Q: The target is a DUF4440 domain-containing protein, with this sequence: MTDAIKKLFEEYEKAFNALEVEKQVALFAEHFISAGPLGSIALGRDEFARMAGKAAQFYRSVGQTSVKILRMDETAISGEYSMVKVRWGATFAKTGNKLIEFDVTYFIQKTGPEPKIIMFIAHQDEERAMKELGLLG

The starting binder is this nanobody: EVQLQASGGGLVQAGGSLRLSCAASRSLFGLFLMGWYRQAPGKQRELVASIFLNGIKSYPDSVKGRFAISRDNAENTVYLQMNSLKPEDTAVYYCNTSDILNISFWGQGTQVTVSS

Structure prediction before any mutation:
């Protein structure tokens, strides 16, 4: 794990846990790709900030109590790019602090003054269909 | 408040149509991405339609041209119009939403049965 990548995800974890949207967004490139089981789309940083703001508002409404990185694995692609697989864990008061796990793979560009996320791929979690009832109010 | 509620399933003859609805709470409806999956017994869950917040839609080839996803912002509802139904479309259909931070929320499924 390179120190720059470790620091990036420490900042991301802190910002995500504190619902500090602007700090989360600052870790992303000006344009990046969001991908997942339902499709992919190119986004700008301003669009991301608006969507992350809506997500943060929702997390506050269900009482987010913790967001942490449970596991993180870096694979260097080149001197300029790394792939980072992350397992997140989140808990919410309205679900009795039941642990919700989700996996995301991030692609990091290291060519600028600071590393930036240029793409992420949300993984499908087959167990989430069985756990979704825990988020109902 | 019910967060995601899928409905509209039932029994239909081959060649027929059904319209599925997924009502979402306001807080879930506009998060980022909504979609429909289906799962037949003994098979893996598969995507059948998705719609991004900006209106971009996606379909796999197996349903393209027969299924149409749409959304009604006033009703916080996403629809799946299923036309020219085939016995192979028989499955439990689930709606889903994902936020941009990759937490996904699933509704209860609704059974669709297409008889020959």

Where do they meet?

A: Numbering sequentially along each chain, the binder's CDR3 lies against a largely hydrophobic surface that includes target Phe16, Phe48, Tyr59 and Phe120. CDR2 covers target Gly39 to Ile41, CDR1 reaches Phe58, and several binder side chains surround target Leu38. All structures and binding outcomes here are computed, not measured. Each round alters the parent sequence, meaning the best design so far.

Q: Do Leu28 to Lys and Ser104 to Asp improve or worsen predicted binding?

A: They worsen it greatly. In CDR1, Leu28 rests on target Phe58, while Ser104 in CDR3 has no consistent partner. The variant cannot be placed reliably, so the cause is uncertain, though a charged lysine may suit that aromatic ring poorly.

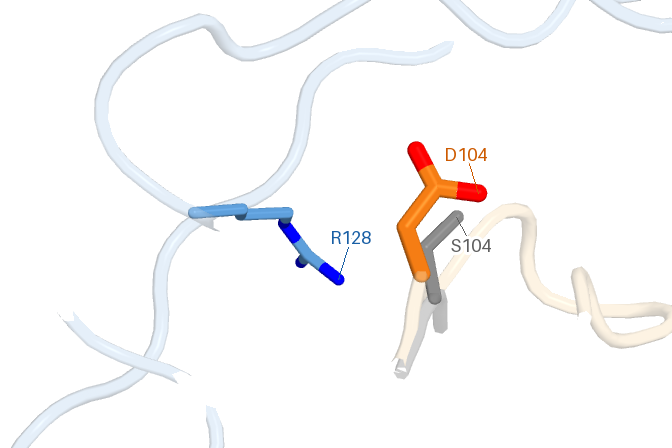
Ser104 to Asp near target Arg128, overlaid on the parent pose, with the old side chain gray, the new one orange and target residues blue. Only one of the repeated predictions is pictured each time, with dashes for its possible hydrogen bonds; the text counts only contacts that most of the models share.

Q: Summarise the predicted consequence of Gly35 to Leu with Ile103 to Leu.

A: Much reduced binding, with no dependable pose. Gly35 in CDR1 only grazes target Leu38, and Ile103 in CDR3 sits against target Tyr59, Phe92 and Phe102. Added bulk at 35 or different branching at 103 could spoil the fit.

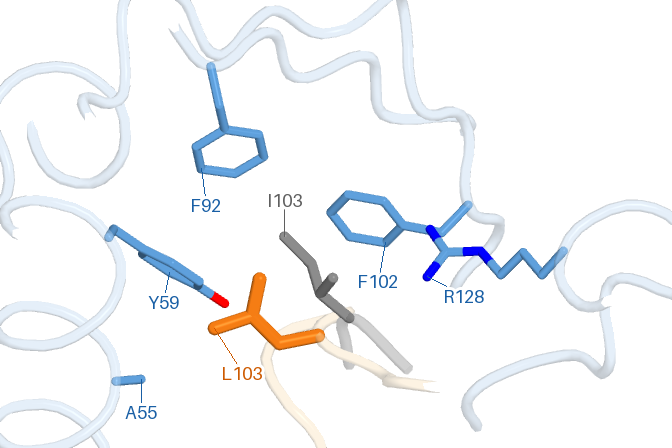
Ile103 to Leu on the parent pose, near target Tyr59, Phe92 and Phe102.

Q: With Ile100 to Val and Asn102 to Arg, both in CDR3, is predicted binding better, worse or the same?

A: Better. The smaller valine gives up target Leu43 but keeps Phe48, Met51 and Ala52. Arginine leaves target Phe102 and Val104, retains Phe120 and Ala122, and adds Ala35. It also hydrogen-bonds to target Ser34, to the backbone there and at Gly39, and through its own backbone to Gln124.

Its length and polar tip plausibly anchor the loop, although the changes are not tested separately. Elsewhere, the binder's framework gains contact with target Glu126 and Met130, while its Gly30 loses a hydrogen bond to target Lys54. Both changes enter the parent sequence.

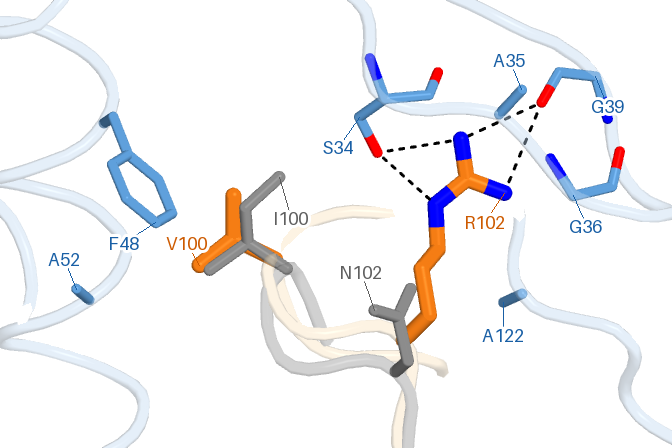
Asn102 to Arg and Ile100 to Val, with target Ser34, Gly39, Phe48 and Ala52.

Q: Are Gly30 to Pro and Ser50 to Asp expected to help or hurt?

A: They hurt badly, leaving no trustworthy pose. Ser50 in CDR2 touches target Leu38 and hydrogen-bonds to its backbone, so aspartate would probably bury a charge beside a hydrophobic residue. Gly30 hardly meets target Lys54, but proline could strain CDR1.

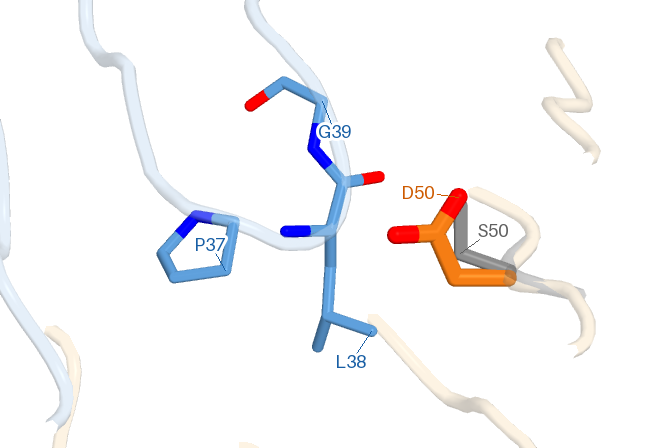
Ser50 to Asp on the parent pose, beside target Pro37, Leu38 and Gly39.

Q: Would Val100 to Met and Arg102 to Ala make the modelled binding any different?

A: Yes, far weaker, and the placement becomes uncertain. Alanine cannot supply arginine's side-chain hydrogen bonds to target Ser34 and Gly39. Methionine may also be too long for valine's place among target Phe48, Met51 and Ala52.

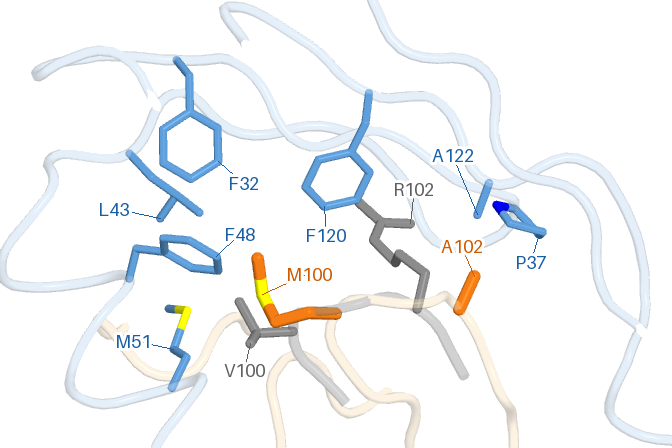
Val100 to Met and Arg102 to Ala, with target Phe48, Met51, Phe120 and Ala122.

Q: Do Leu33 to Tyr and Phe52 to Glu improve or worsen the prediction?

A: They worsen it sharply, and no convincing complex emerges. Leu33 in CDR1 touches target Leu38, where tyrosine may be too bulky. Phe52 in CDR2 covers target Gly39, Ser40 and Ile41, and glutamate would replace that broad nonpolar face with a charge.

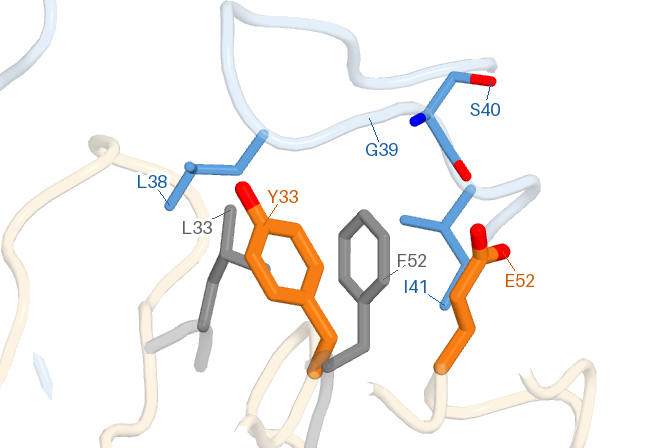
Phe52 to Glu and Leu33 to Tyr, along target Leu38 to Ile41.

Q: What is the computed consequence of Asn96 to Val and Leu101 to Met in CDR3?

A: Enhanced binding. Asn96 only brushes target Leu38, whereas valine packs against it, a reasonable match of nonpolar side chains. The flexible methionine keeps leucine's contacts with target Phe16 and Phe48 and trades Tyr59 for Ala52.

Binder Leu53 and Phe105 also pick up target Met51 and Leu135 respectively, while the framework contacts with target Glu126 and Met130 disappear. Either change could account for the gain, and both are carried forward.

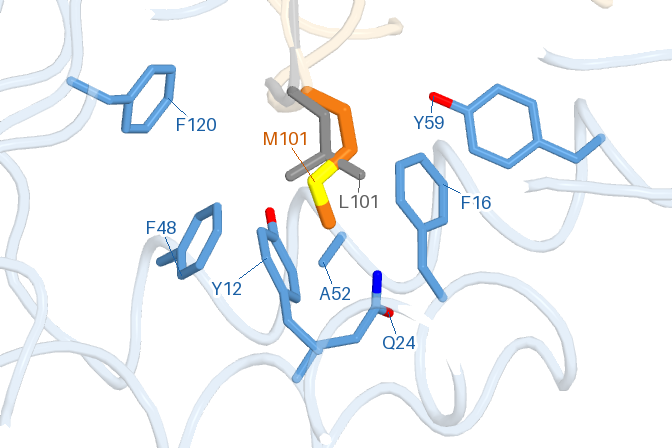
Leu101 to Met, among target Phe16, Phe48, Ala52 and Tyr59.

Q: Is a variant with Gly30 to Trp and Phe52 to Asn predicted to be better, worse or the same?

A: Far worse, without a settled pose. Asparagine is smaller and more polar than the ring covering target Gly39 to Ile41. Tryptophan also brings considerable bulk where glycine just skims target Lys54, so either may be responsible.

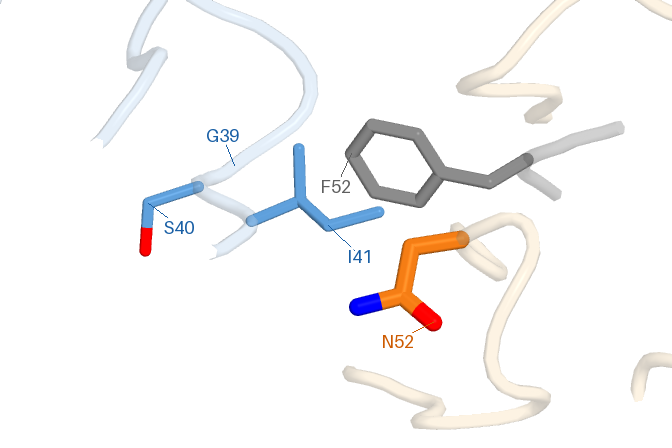
Phe52 to Asn, beside target Gly39, Ser40 and Ile41.

Q: Do Phe32 to His and Phe52 to Lys help or hurt in the predictions?

A: They hurt severely, and the binder has no reliable position. Phe32 in CDR1 contacts target Ile41, Leu43 and Met51, and Phe52 shares Ile41. Making both more polar probably leaves this hydrophobic patch poorly covered.

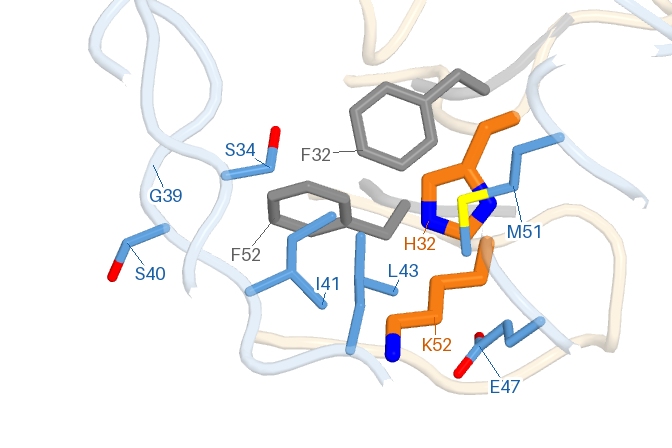
Phe32 to His and Phe52 to Lys, near target Ile41, Leu43 and Met51.

Q: Would Ser50 to Glu and Phe52 to Val alter the expected binding?

A: Yes, it becomes much weaker, with no credible pose. Glutamate puts a larger, charged group where serine bonds to the backbone of target Leu38. Valine is nonpolar but may be too short to span target Gly39 to Ile41.

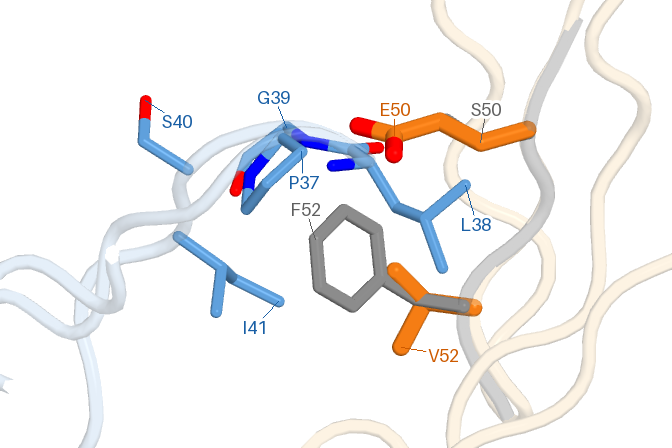
Ser50 to Glu and Phe52 to Val on the parent pose, along target Pro37 to Ile41.

Q: Do Val96 to Tyr and Met101 to Ser improve or worsen modelled binding?

A: They worsen it greatly. Tyrosine still touches target Leu38, but serine loses methionine's contacts with Phe16, Phe48 and Ala52 and only grazes Phe120. The binder shifts, and its Asp99 and Phe105 no longer pack against target Tyr59 and Leu135 respectively. An emptied hydrophobic pocket is a likely cause, though tyrosine's bulk may contribute.

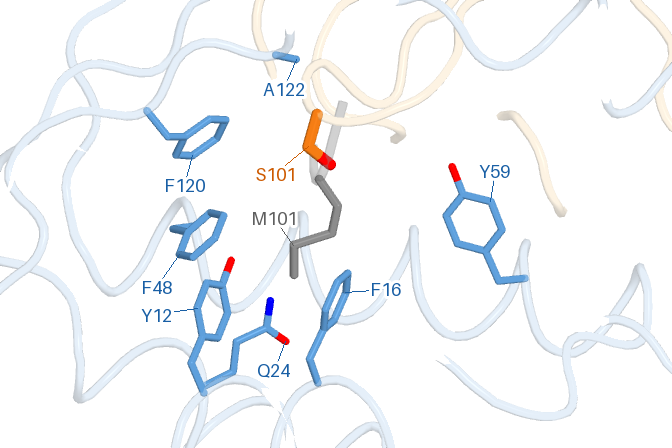
Met101 to Ser, with target Phe16, Phe48, Tyr59 and Phe120.

Q: Summarise the prediction for Phe29 to Gly with Leu53 to Ile.

A: Enhanced binding. Phe29 in CDR1 has no lasting target contact, whereas glycine forms a backbone-to-backbone hydrogen bond with target Ala55. Dropping the side chain may let the loop approach that helix. In CDR2, isoleucine touches target Met51 just as leucine does.

Binder Val2 and Asp99 lose their packing against target Phe58 and Tyr59 respectively. The new bond is a plausible but unproven source of the gain, and both changes join the parent sequence.

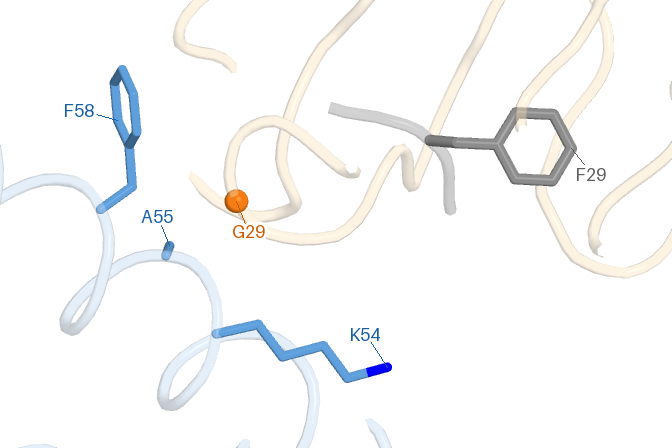
Phe29 to Gly near target Lys54, Ala55 and Phe58, with the earlier binder overlaid on the variant's pose.

Q: Are Gly29 to Leu and Phe105 to Tyr better, worse or the same for predicted binding?

A: Worse. Leucine touches target Lys54 and Gln57, but the backbone bond to Ala55 is gone. In CDR3, tyrosine keeps phenylalanine's contact with target Phe58 and exchanges Gly134 for Met130. The result fits a preference for glycine at 29, without isolating it.

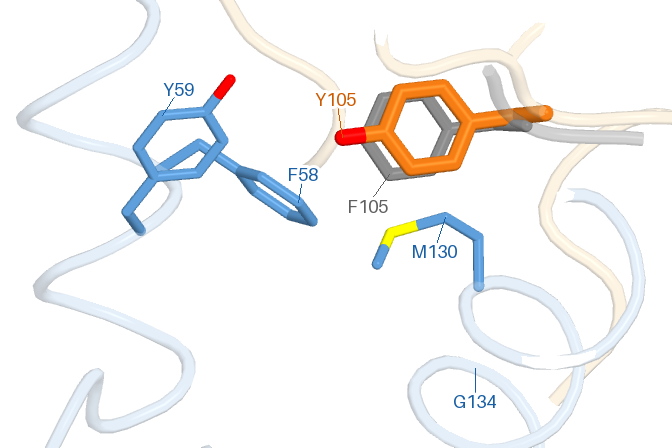
Phe105 to Tyr, near target Phe58, Met130 and Gly134.

Q: Should Val100 to Ile and Ile103 to Glu help or hurt, as modelled?

A: They hurt heavily, and no pose is dependable. Isoleucine already occupies 100 in the starting design, touching valine's partners, target Phe48, Met51 and Ala52. Suspicion therefore falls more on glutamate, which puts a charge where Ile103 now lies against target Tyr59 and Met130.

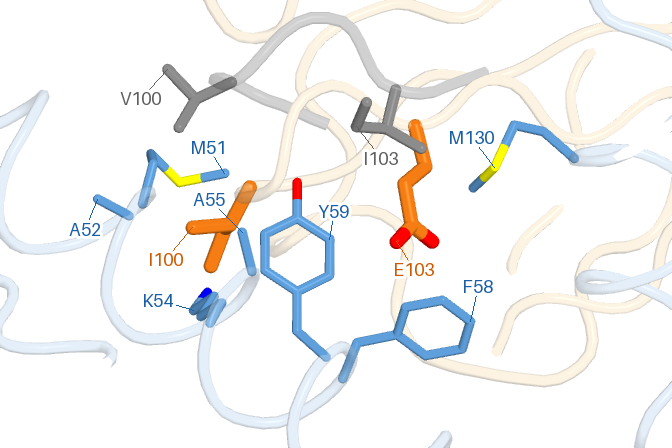
Val100 to Ile and Ile103 to Glu on the parent pose, with target Met51, Ala52, Tyr59 and Met130.

Q: Would Arg102 to Phe with Ile103 to Glu bind any differently in the predictions?

A: Yes, far more weakly, with no clear placement. Phenylalanine might suit target Phe120, but it cannot replace arginine's hydrogen bonds to Ser34 and Gly39. Glutamate again replaces the nonpolar contact with target Tyr59 and Met130, and might explain the drop by itself.

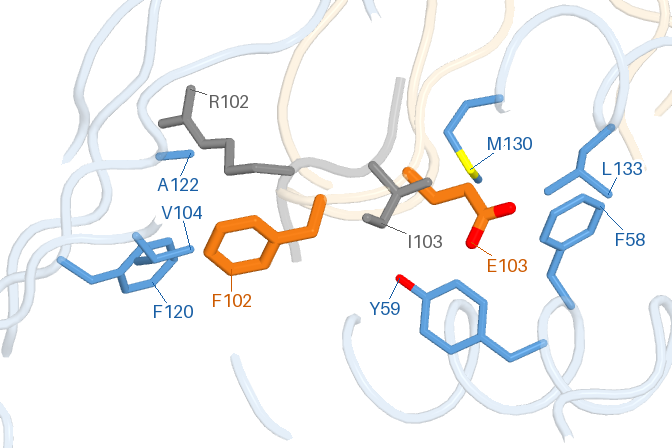
Arg102 to Phe and Ile103 to Glu on the parent pose, near target Tyr59, Phe120 and Met130.

Q: Do Leu33 to Val and Arg102 to His improve or worsen predicted binding?

A: Neither; the pair looks about neutral. Valine preserves the contact with target Leu38. Histidine loses the bonds to the target backbone but keeps the one to Ser34, stays against Ala35, Phe120 and Ala122, and adds Gly36. Binder Tyr37 gains a hydrogen bond to the backbone of target Pro37, which may compensate. The parent sequence stays as it is.

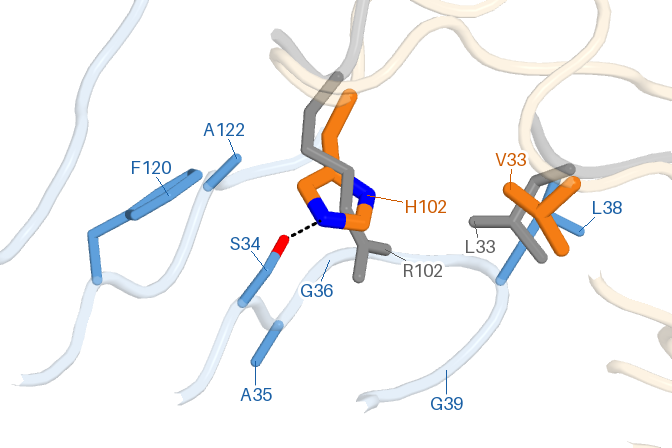
Arg102 to His and Leu33 to Val, with target Ser34, Gly36, Leu38 and Phe120.

Q: Which design comes out best?

A: The one carrying Gly29, Ile53, Val96, Val100, Met101 and Arg102: EVQLQASGGGLVQAGGSLRLSCAASRSLGGLFLMGWYRQAPGKQRELVASIFINGIKSYPDSVKGRFAISRDNAENTVYLQMNSLKPEDTAVYYCVTSDVMRISFWGQGTQVTVSS

It is predicted to bind far better than the starting nanobody, with moderate confidence in the modelled interface.

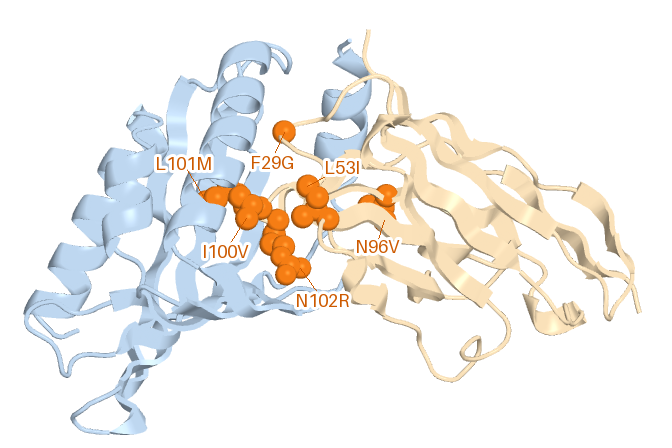
The whole final complex, with the target pale blue, the binder pale orange and side chains that differ from the start as orange spheres.

Q: What does this target want from a binder?

A: The predictions favor a hydrophobic CDR3 with a polar anchor. That means valine at 100 against target Phe48 and Met51, methionine at 101 against Phe16 and Phe48, and isoleucine at 103 against Tyr59 and Met130. Position 102 appears to suit arginine or histidine, which can pack against target Phe120 while hydrogen-bonding to Ser34.

Around target Leu38, they favor modest nonpolar side chains at binder 33 and 96, with serine at 50. They also favor phenylalanines at 32 and 52 over target Ile41, and glycine at 29 beside target Ala55.

They disfavor charges at 50, 52 and 103, serine at 101, alanine or phenylalanine at 102, and large or rigid replacements for Gly30 and Gly35. Since every change comes paired with another, each single-position preference remains an inference.